Student: What is the target, and where does the binder sit on it?

Tutor: It is CutA, a bacterial divalent-cation tolerance protein. The site spans a helical surface and neighbouring strands and loops. Every structure and binding effect we discuss is a computational prediction, not a measurement.

Student: The target sequence is: MEEGGNVTVLFTTVPDQETAVKIGEALVTESLAACCTIIPNVQSIYKWEGEVQHEAELLLMIKTTQVGYSELHDRLIELHPYGLPELLALPVPYGSEPYLEWIRESIR

The starting binder is an antibody Fv, numbered sequentially along each chain: VH: EVKLLESGGGLVKPGGSLKLSCTASGIAFSRYTMSWVRQIPEKRLEWVASIDDDSNIYYPDSVAGRFTISRDNVRNILYLQMSSLRSEDTALYYCARAVMLDYWGQGTLVTVSS VL: DIVMTQAAFSNPVTLGTSASISCRSTKSGLNPRVPPVLYWYLQKPGQSPQLLIYQNSLRASGVPNRFSSSGSGTDFTLRISRVEAEDVGVYYCAQRLENLYTFGGGTKLEIK

Folding the sequences together gives this model.
Amino acid sequence: MEEGGNVTVLFTTVPDQETAVKIGEALVTESLAACCTIIPNVQSIYKWEGEVQHEAELLLMIKTTQVGYSELHDRLIELHPYGLPELLALPVPYGSEPYLEWIRESIR
Amino acid sequence: EVKLLESGGGLVKPGGSLKLSCTASGIAFSRYTMSWVRQIPEKRLEWVASIDDDSNIYYPDSVAGRFTISRDNVRNILYLQMSSLRSEDTALYYCARAVMLDYWGQGTLVTVSS
Amino acid sequence: DIVMTQAAFSNPVTLGTSASISCRSTKSGLNPRVPPVLYWYLQKPGQSPQLLIYQNSLRASGVPNRFSSSGSGTDFTLRISRVEAEDVGVYYCAQRLENLYTFGGGTKLEIK
């Protein structure tokens, strides 16, 4: 069993700053994420029931590990106001190794 | 190990009141939404109340104004205060962890009968 | 208002064969950002419900991969490949819309 696993960056969108902070604090406090970065002032454009929608949102960038993904996913569902929230994972094949190690050490 | 244990059910006349309790262990209770779901004997499940980690409260129309959900995050107890009980409230009442309803207790039976 | 419809009984199945349980909901949610989310539960005789499927198609922890859910919009199917005796019970679909849950009436799985 790999200890900690490979580093992964996750993205989710949230409706407001209060939600972004609540989720980020919970994930970090519970050691499911090493860091959550809030990116304000984004716009989501998507189609729903045949109509294009424009929604102002914030993007939450979550730094965690591949091994921790499933637990983080289930926790995010509990915290997120959307019924089917966006959660996309991008692998981090390399980076500053001391920083990557800090991420791995920060996850339970 | 997660354990949810309901208590407080019993026989009550229409118009009466009961207070249900659910003790929780093995979870970080205060961090989760908790729900009451009832089961009419041998039939359907019906959600009746939820209270989230910020203590926001949700009810269906069928029980609104008659039931009050509350929580004690120090003692890890979920409550359901039921009043103005009707015969259609007769059911087995489960405590469950939301939002996925992934852990359930064994239920406590409430019977509303003349 | 969401209504979830299930047949009360499945067609009886032979052990080791496949079963399908259908669930139909009425109209989808009011907000394009908060669509309804489908769940499946199994209640074995004398037990509390247990979660099988969440978020439309994800298996809960410990649920074997012979359980799967498919469908979209208003029509959903739980498929059980290689039915085992322990699968006997009542299967409930449910939808969550925002903070409201609606359950189907349950489908009893019967073994020949």
């Amino acid at each position: 069993m790999e200890e900690g696993g490979n580093v992964t960056v996750l993205f989710t969108t949230v409706p407001d700053q209060e939600t972004a902070v609540k989720i980020g604090e919970a994930l970090v406090t519970e050691s499911l994420a090493a860091c959550c970065t809030i990116i304000p002032n984004v716009q989501s454009i998507y189609k729903w029931e045949g109509e294009v929608q424009h929604e102002a949102e914030l993007l939450l960038m979550i730094k965690t590990t591949q091994v921790g993904y499933s637990e983080l996913h289930d926790r995010l569902i509990e915290l997120h106001p959307y019924g089917l929230p966006e959660l996309l994972a991008l692998p981090v094949p390399y980076g500053s190794e001391p920083y990557l190690e800090w991420i791995r050490e920060s996850i339970r | 190990e997660v354990k949810l244990l309901e208590s407080g059910g019993g026989l009550v006349k229409p118009g009466g009141s009961l207070k249900l309790s659910c003790t929780a262990s093995g979870i970080a209770f205060s961090r989760y939404t908790m729900s009451w779901v009832r089961q009419i004997p041998e039939k359907r499940l019906e959600w009746v109340a939820s209270i989230d980690d910020d203590s926001n409260i949700y009810y269906p129309d069928s029980v609104a104004g008659r039931f009050t959900i509350s929580r004690d995050n120090v003692r890890n107890i979920l409550y359901l205060q039921m009043s103005s009980l009707r015969s259609e409230d007769t059911a087995l009442y489960y405590c469950a962890r939301a939002v996925m309803l992934d852990y359930w207790g064994q239920g406590t039976l409430v019977t509303v009968s003349s | 208002d969401i209504v979830m419809t299930q047949a009360a009984f499945s067609n009886p199945v032979t052990l080791g064969t496949s079963a399908s349980i259908s669930c139909r909901s009425t109209k989808s949610g009011l907000n394009p950002r908060v669509p309804p989310v489908l769940y499946w539960y199994l209640q074995k005789p004398g037990q509390s419900p247990q979660l099988l499927i969440y978020q439309n198609s994800l298996r809960a922890s410990g649920v074997p991969n012979r359980f799967s859910s498919s469908g979209s919009g208003t029509d959903f199917t739980l498929r059980i490949s290689r039915v085992e005796a322990e699968d006997v019970g009542v299967y409930y679909c449910a939808q969550r819309l925002e903070n409201l849950y609606t359950f189907g009436g349950g489908t009893k799985l019967e073994i020949k």

Is the light-chain Leu58Arg variant predicted to strengthen or weaken binding?

Tutor: It is predicted to weaken it, so the starting design remains the parent, meaning the best design so far. Leu58, in CDR-L2, only grazes target His73. With arginine there is no reliable pose, so contacts cannot explain the loss.

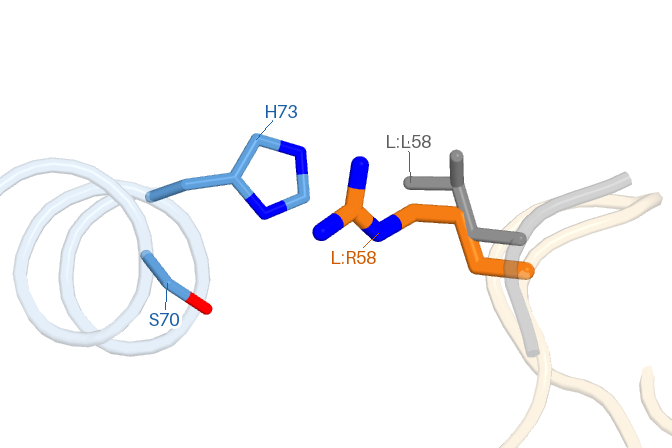
Light-chain Leu58Arg is shown near target Ser70 and His73, with the old side chain gray, the new one orange and target residues blue. The close-ups each come from a single predicted structure, whose polar contacts are dashed; some don't hold up in repeat predictions, and the text doesn't count them.

Student: Is light-chain Leu30Ile an upgrade or a downgrade?

Tutor: Neither; it is a predicted sideways move, and the parent stays. This CDR-L1 leucine has no steady target contact, and its isomer only brushes target Trp48.

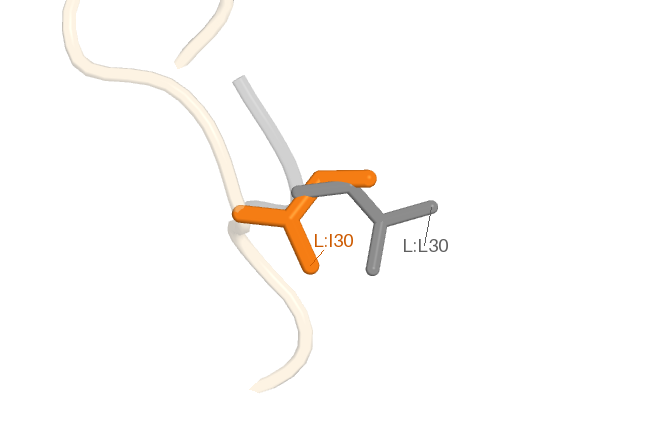
Light-chain Leu30Ile is shown with no target residue close enough to draw.

Student: Can heavy-chain Ala98Asn and Met100His with light-chain Arg33Asn out-bind the parent?

Tutor: No, the variant is predicted to fall far short and is dropped. In the parent's CDR-H3, Ala98 has no steady contact, while Met100 rests against target Asp74 and Glu78. Light-chain Arg33, in CDR-L1, lies against target Tyr46 and Tyr82 and forms a salt bridge with Glu57. Asparagine lacks the charge for that bridge, but the variant has no dependable pose, and no single replacement can be blamed.

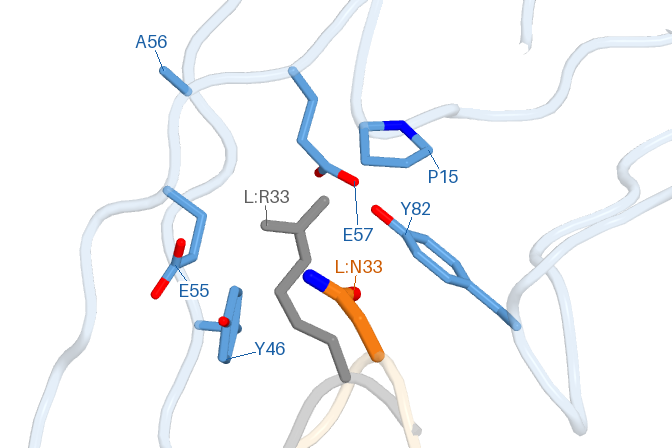
Light-chain Arg33Asn is shown with target Tyr46, Glu55, Glu57 and Tyr82.

Student: Do light-chain Ser28His, Pro32Arg and Asn56Trp together strengthen or weaken binding?

Tutor: They are predicted to strengthen it, and this becomes the parent. In CDR-L1, Arg32 keeps proline's packing against target Tyr46 and Trp48 and adds a salt bridge to Glu57. His28 grazes target Glu49, where serine has no steady contact. In CDR-L2, Trp56 settles against target Leu84, which asparagine hardly reaches. Heavy-chain Val99 loses its packing on target Ile77. The new charge pair and larger nonpolar surface plausibly outweigh that, though this variant cannot separate their contributions.

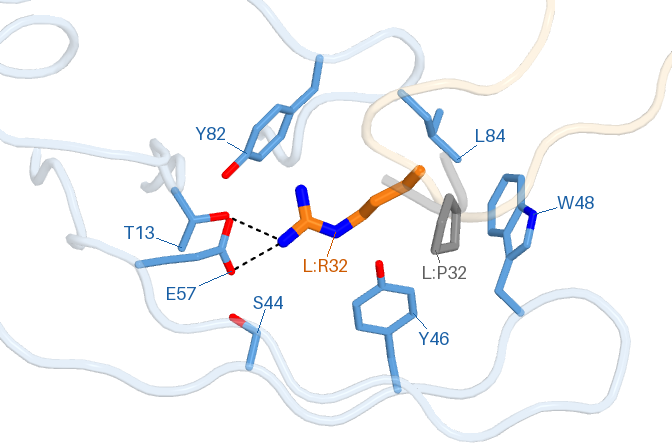
Light-chain Pro32Arg is shown with target Tyr46, Trp48 and Glu57, the old binder laid onto the new pose.

Student: Are heavy-chain Arg31Lys and Met100His with light-chain Gln55His an upgrade or a downgrade?

Tutor: A large predicted downgrade, and none is kept. In the parent, heavy-chain Arg31, in CDR-H1, forms a salt bridge with target Glu30, and heavy-chain Met100 lies against target Asp74 and Ile77. Light-chain Gln55, in CDR-L2, touches target Ile77 and hydrogen-bonds to the Gly83 backbone. The variant has no reliable pose, so the cause is unresolved.

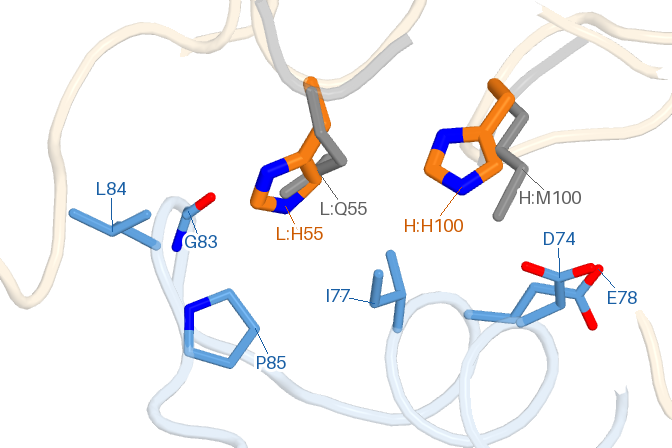
Light-chain Gln55His and heavy-chain Met100His are shown with target Asp74, Ile77, Glu78 and Gly83.

Student: Can heavy-chain Ala98Ser out-bind the parent?

Tutor: Yes, it is predicted to, and it is carried forward. Serine adds a small hydroxyl that hydrogen-bonds to target Glu78, something alanine's methyl cannot do. Nearby, heavy-chain Val99 regains target Ile77, and heavy-chain Arg31 takes over from its neighbour Tyr32 in packing against target Arg75. The gain probably reflects both the bond and this resettling along the helix.

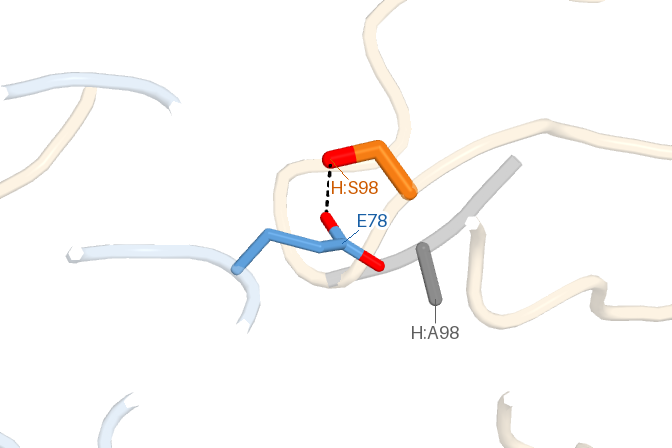
Heavy-chain Ala98Ser is shown with target Glu78.

Student: Does light-chain His28Ser strengthen or weaken binding?

Tutor: Neither; predicted binding stays about the same, and histidine remains. Serine swaps a glancing contact with target Glu49 for a hydrogen bond. This reversion suggests that histidine contributes little to the earlier triple gain.

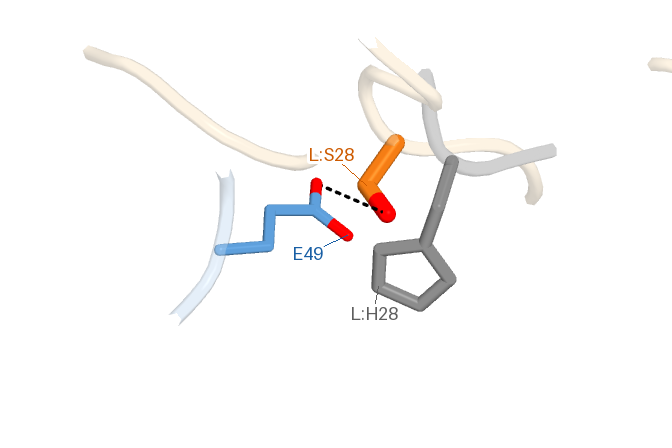
Light-chain His28Ser is shown with target Glu49.

Student: Is heavy-chain Ser98Thr with light-chain Leu30Phe and Arg32Tyr an upgrade or a downgrade?

Tutor: A predicted downgrade, so the parent stands. Heavy-chain Thr98 loses the hydrogen bond to target Glu78. Light-chain Tyr32 lies against target Trp48 but gives up arginine's bridge to Glu57 and its packing on Tyr46 and Leu84. Light-chain Phe30 gains packing on target Trp48 and Glu49, which apparently does not make up for those losses.

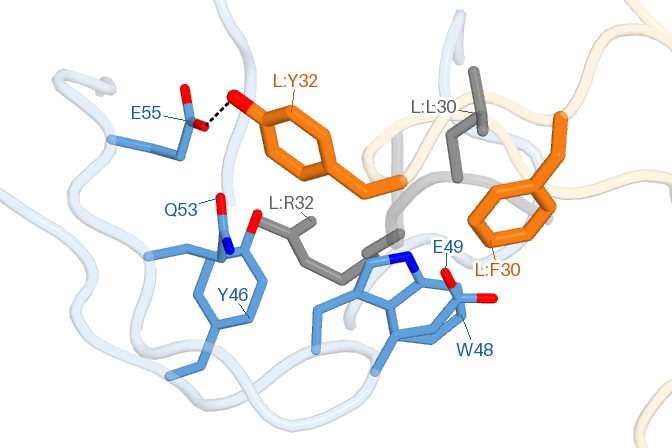
Light-chain Arg32Tyr and Leu30Phe are shown with target Tyr46, Trp48 and Glu49, the old binder laid onto the new pose.

Student: Can light-chain Tyr54Trp out-bind the parent?

Tutor: No, it is predicted to fall far short, and tyrosine stays. This framework tyrosine both touches and hydrogen-bonds to target Asp74. Tryptophan, bulkier and lacking the hydroxyl, leans on target His73 and Ile77 instead, while heavy-chain Met100 loses target Asp74 and Ile77. One larger ring seems to disturb both chains' contacts.

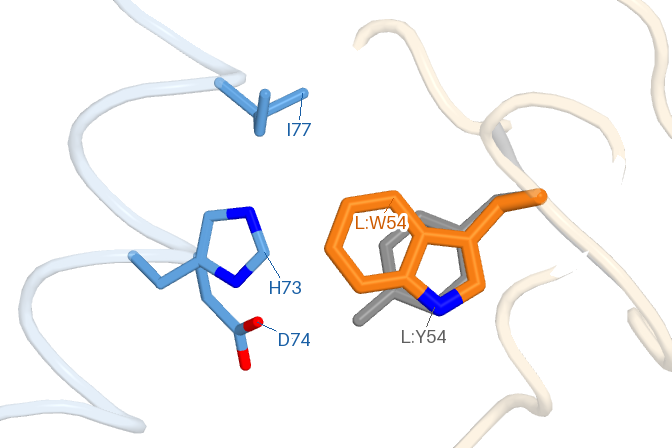
Light-chain Tyr54Trp is shown with target His73, Asp74 and Ile77.

Student: Does light-chain Gly29Ser strengthen or weaken binding?

Tutor: Neither; the prediction is about level, so glycine stays. Serine turns faint CDR-L1 contacts with target Trp48 and Glu49 into hydrogen bonds. Such bonds may merely replace ones made with water.

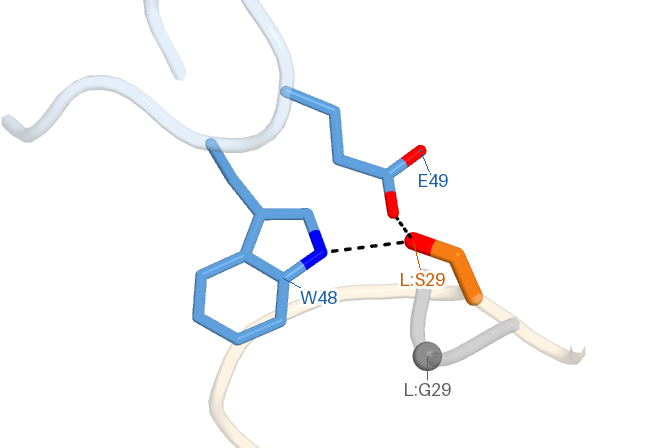
Light-chain Gly29Ser is shown with target Trp48 and Glu49.

Student: Is heavy-chain Arg31Trp with light-chain His28Asn and Asn31Met an upgrade or a downgrade?

Tutor: A large predicted downgrade, and it is discarded. Heavy-chain Trp31 still lies against target Glu30 and Arg75 but cannot form the Glu30 salt bridge. The light-chain replacements lose, respectively, a slight touch on target Glu49 and packing on Trp48. The missing bridge is a plausible cause, though it is not isolated.

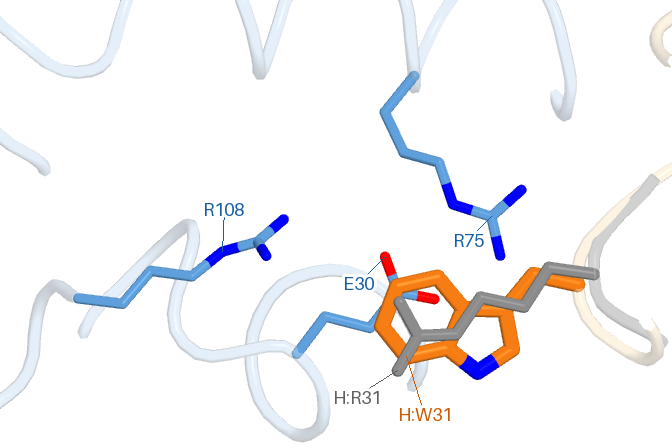
Heavy-chain Arg31Trp is shown with target Glu30, Arg75 and Arg108.

Student: Can light-chain Leu58Met out-bind the parent?

Tutor: No, it is predicted to tie, and leucine stays. Flexible methionine makes fuller contact with target His73, without evident benefit.

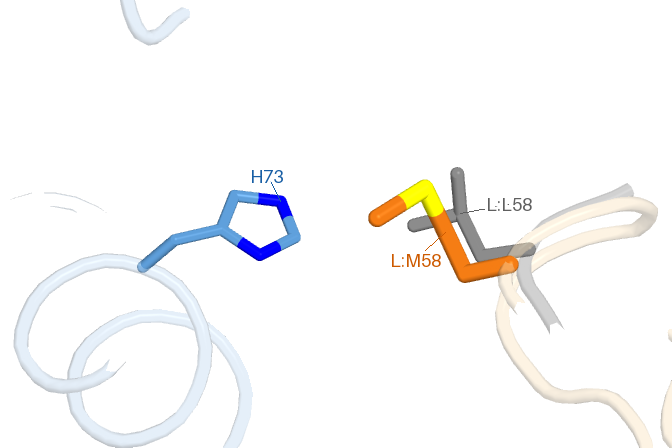
Light-chain Leu58Met is shown with target His73.

Student: Does light-chain Pro35Val strengthen or weaken binding?

Tutor: It is predicted to strengthen it, giving a new parent. Valine keeps proline's contact with target Gly83 and adds Trp48. Light-chain Arg32 gains a backbone-to-backbone hydrogen bond with target Gly83, while light-chain Gln55 loses its bond to that residue and light-chain Asn31 leaves target Trp48. Removing proline's ring may let CDR-L1 fit more closely.

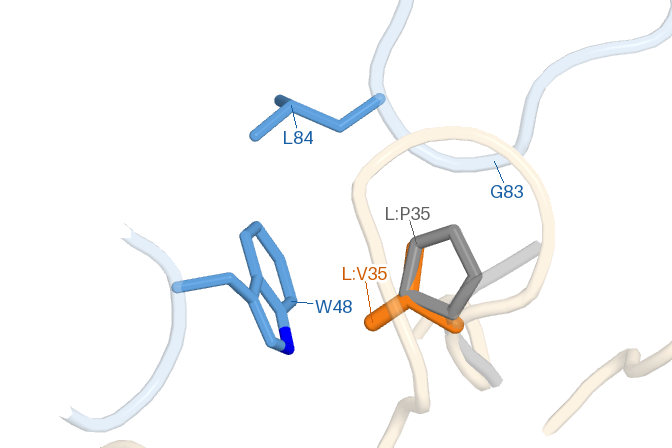
Light-chain Pro35Val is shown with target Trp48, Gly83 and Leu84.

Student: Is heavy-chain Tyr32Phe an upgrade or a downgrade?

Tutor: Neither; it is a sideways move in the prediction, and tyrosine remains. Either ring in CDR-H1 rests against target Glu78, so the hydroxyl appears dispensable.

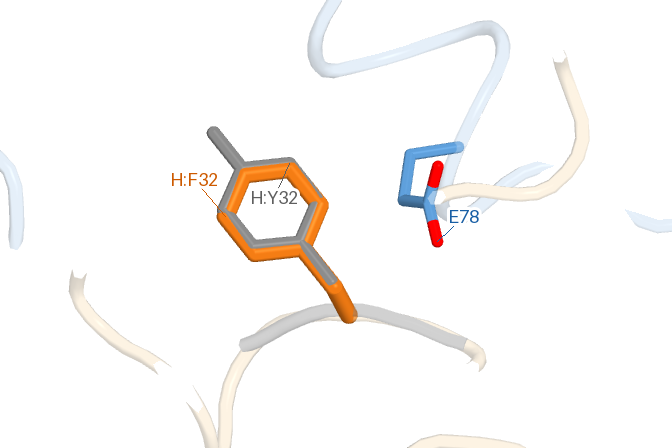
Heavy-chain Tyr32Phe is shown with target Glu78.

Student: Can light-chain Arg32Pro, Arg33Glu and Val35Ile together out-bind the parent?

Tutor: No, they are predicted to fall short and are dropped. Pro32 keeps the packing but loses salt bridges to target Glu55 and Glu57. Glu33 gives up a bridge to target Glu55 and puts a negative charge beside both glutamates. Ile35 makes the same contacts as valine, so charge is the likeliest explanation.

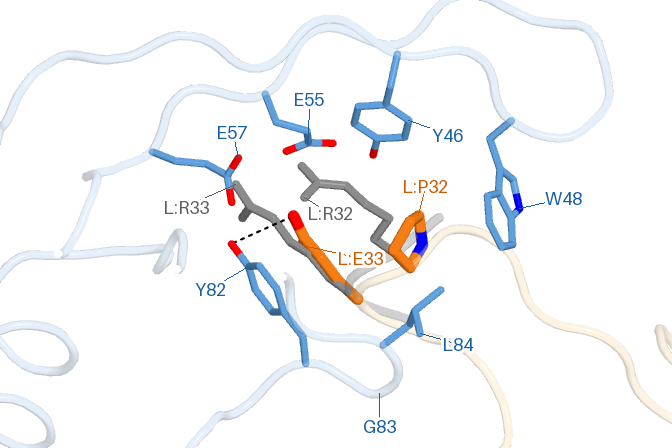
Light-chain Arg32Pro and Arg33Glu are shown with target Tyr46, Trp48, Glu55, Glu57 and Tyr82.

Student: Does light-chain Trp56Ile strengthen or weaken binding?

Tutor: It is predicted to weaken it, so tryptophan stays. Its broad ring covers target Gly83 and Leu84, whereas isoleucine makes no steady contact. Being nonpolar seems insufficient without the reach.

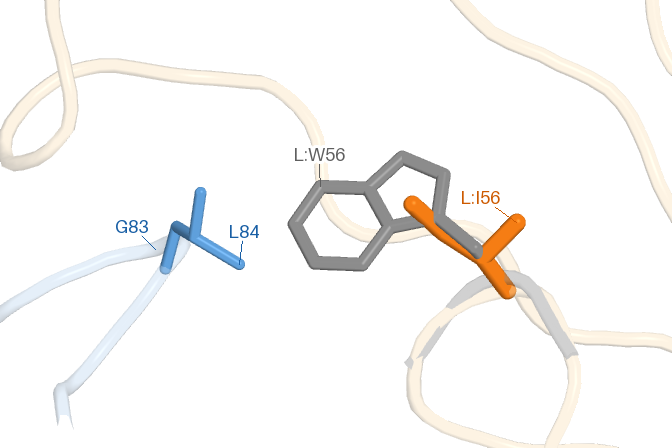
Light-chain Trp56Ile is shown with target Gly83 and Leu84.

Student: Are heavy-chain Arg31Ile and Tyr32Met with light-chain Tyr54His an upgrade or a downgrade?

Tutor: A predicted downgrade, and the parent holds. Heavy-chain Ile31 keeps only packing on target Arg75, losing the Glu30 bridge, and heavy-chain Met32 hardly reaches target Glu78. Light-chain His54 skims target Asp74 and Ile77 without tyrosine's hydrogen bond. Any of these losses could contribute.

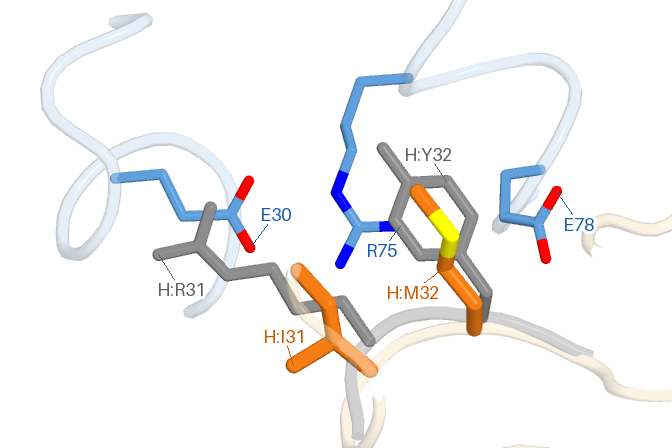
Heavy-chain Arg31Ile and Tyr32Met are shown with target Glu30, Arg75 and Glu78.

Student: Which design is best overall?

Tutor: The one with heavy-chain Ala98Ser and light-chain Ser28His, Pro32Arg, Pro35Val and Asn56Trp. It is predicted to bind far better than the start, with a confidently modelled interface. Its sequence is: VH: EVKLLESGGGLVKPGGSLKLSCTASGIAFSRYTMSWVRQIPEKRLEWVASIDDDSNIYYPDSVAGRFTISRDNVRNILYLQMSSLRSEDTALYYCARSVMLDYWGQGTLVTVSS VL: DIVMTQAAFSNPVTLGTSASISCRSTKHGLNRRVVPVLYWYLQKPGQSPQLLIYQWSLRASGVPNRFSSSGSGTDFTLRISRVEAEDVGVYYCAQRLENLYTFGGGTKLEIK

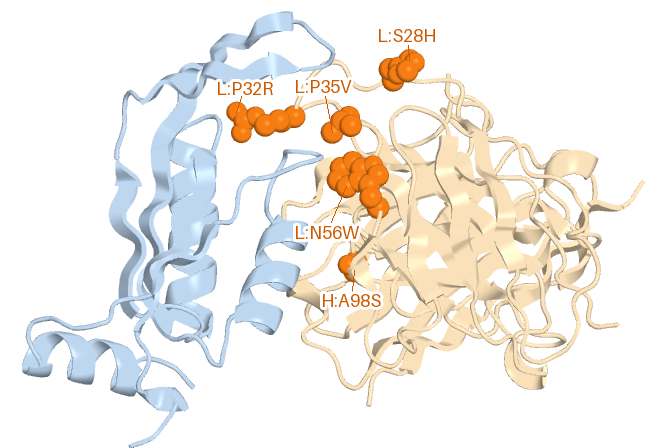
The final complex is shown with the target pale blue, the binder pale orange and side chains that differ from the start as orange spheres.

Student: What does this target want from a binder?

Tutor: The predictions favor positive charge facing its glutamates: light-chain Arg32 and Arg33 by target Glu55 and Glu57, and heavy-chain Arg31 by target Glu30, although that evidence comes from combined replacements. Heavy-chain Asp53 and Asp54 pair with target Lys22 but are untested.

Along the target helix, the predictions favor a small hydroxyl at heavy-chain 98 and an aromatic ring at heavy-chain 32 for Glu78, with light-chain Tyr54 and probably heavy-chain Met100 at Asp74. Around target Trp48, Gly83 and Leu84, they favor valine at light-chain 35 and a broad ring at light-chain 56.

They argue against removing or reversing those positive charges and, in the light chain, against tryptophan at 54, isoleucine at 56 and arginine at 58. Extra contacts at light-chain 28, 29, 30 and 58 bring no predicted gain on their own.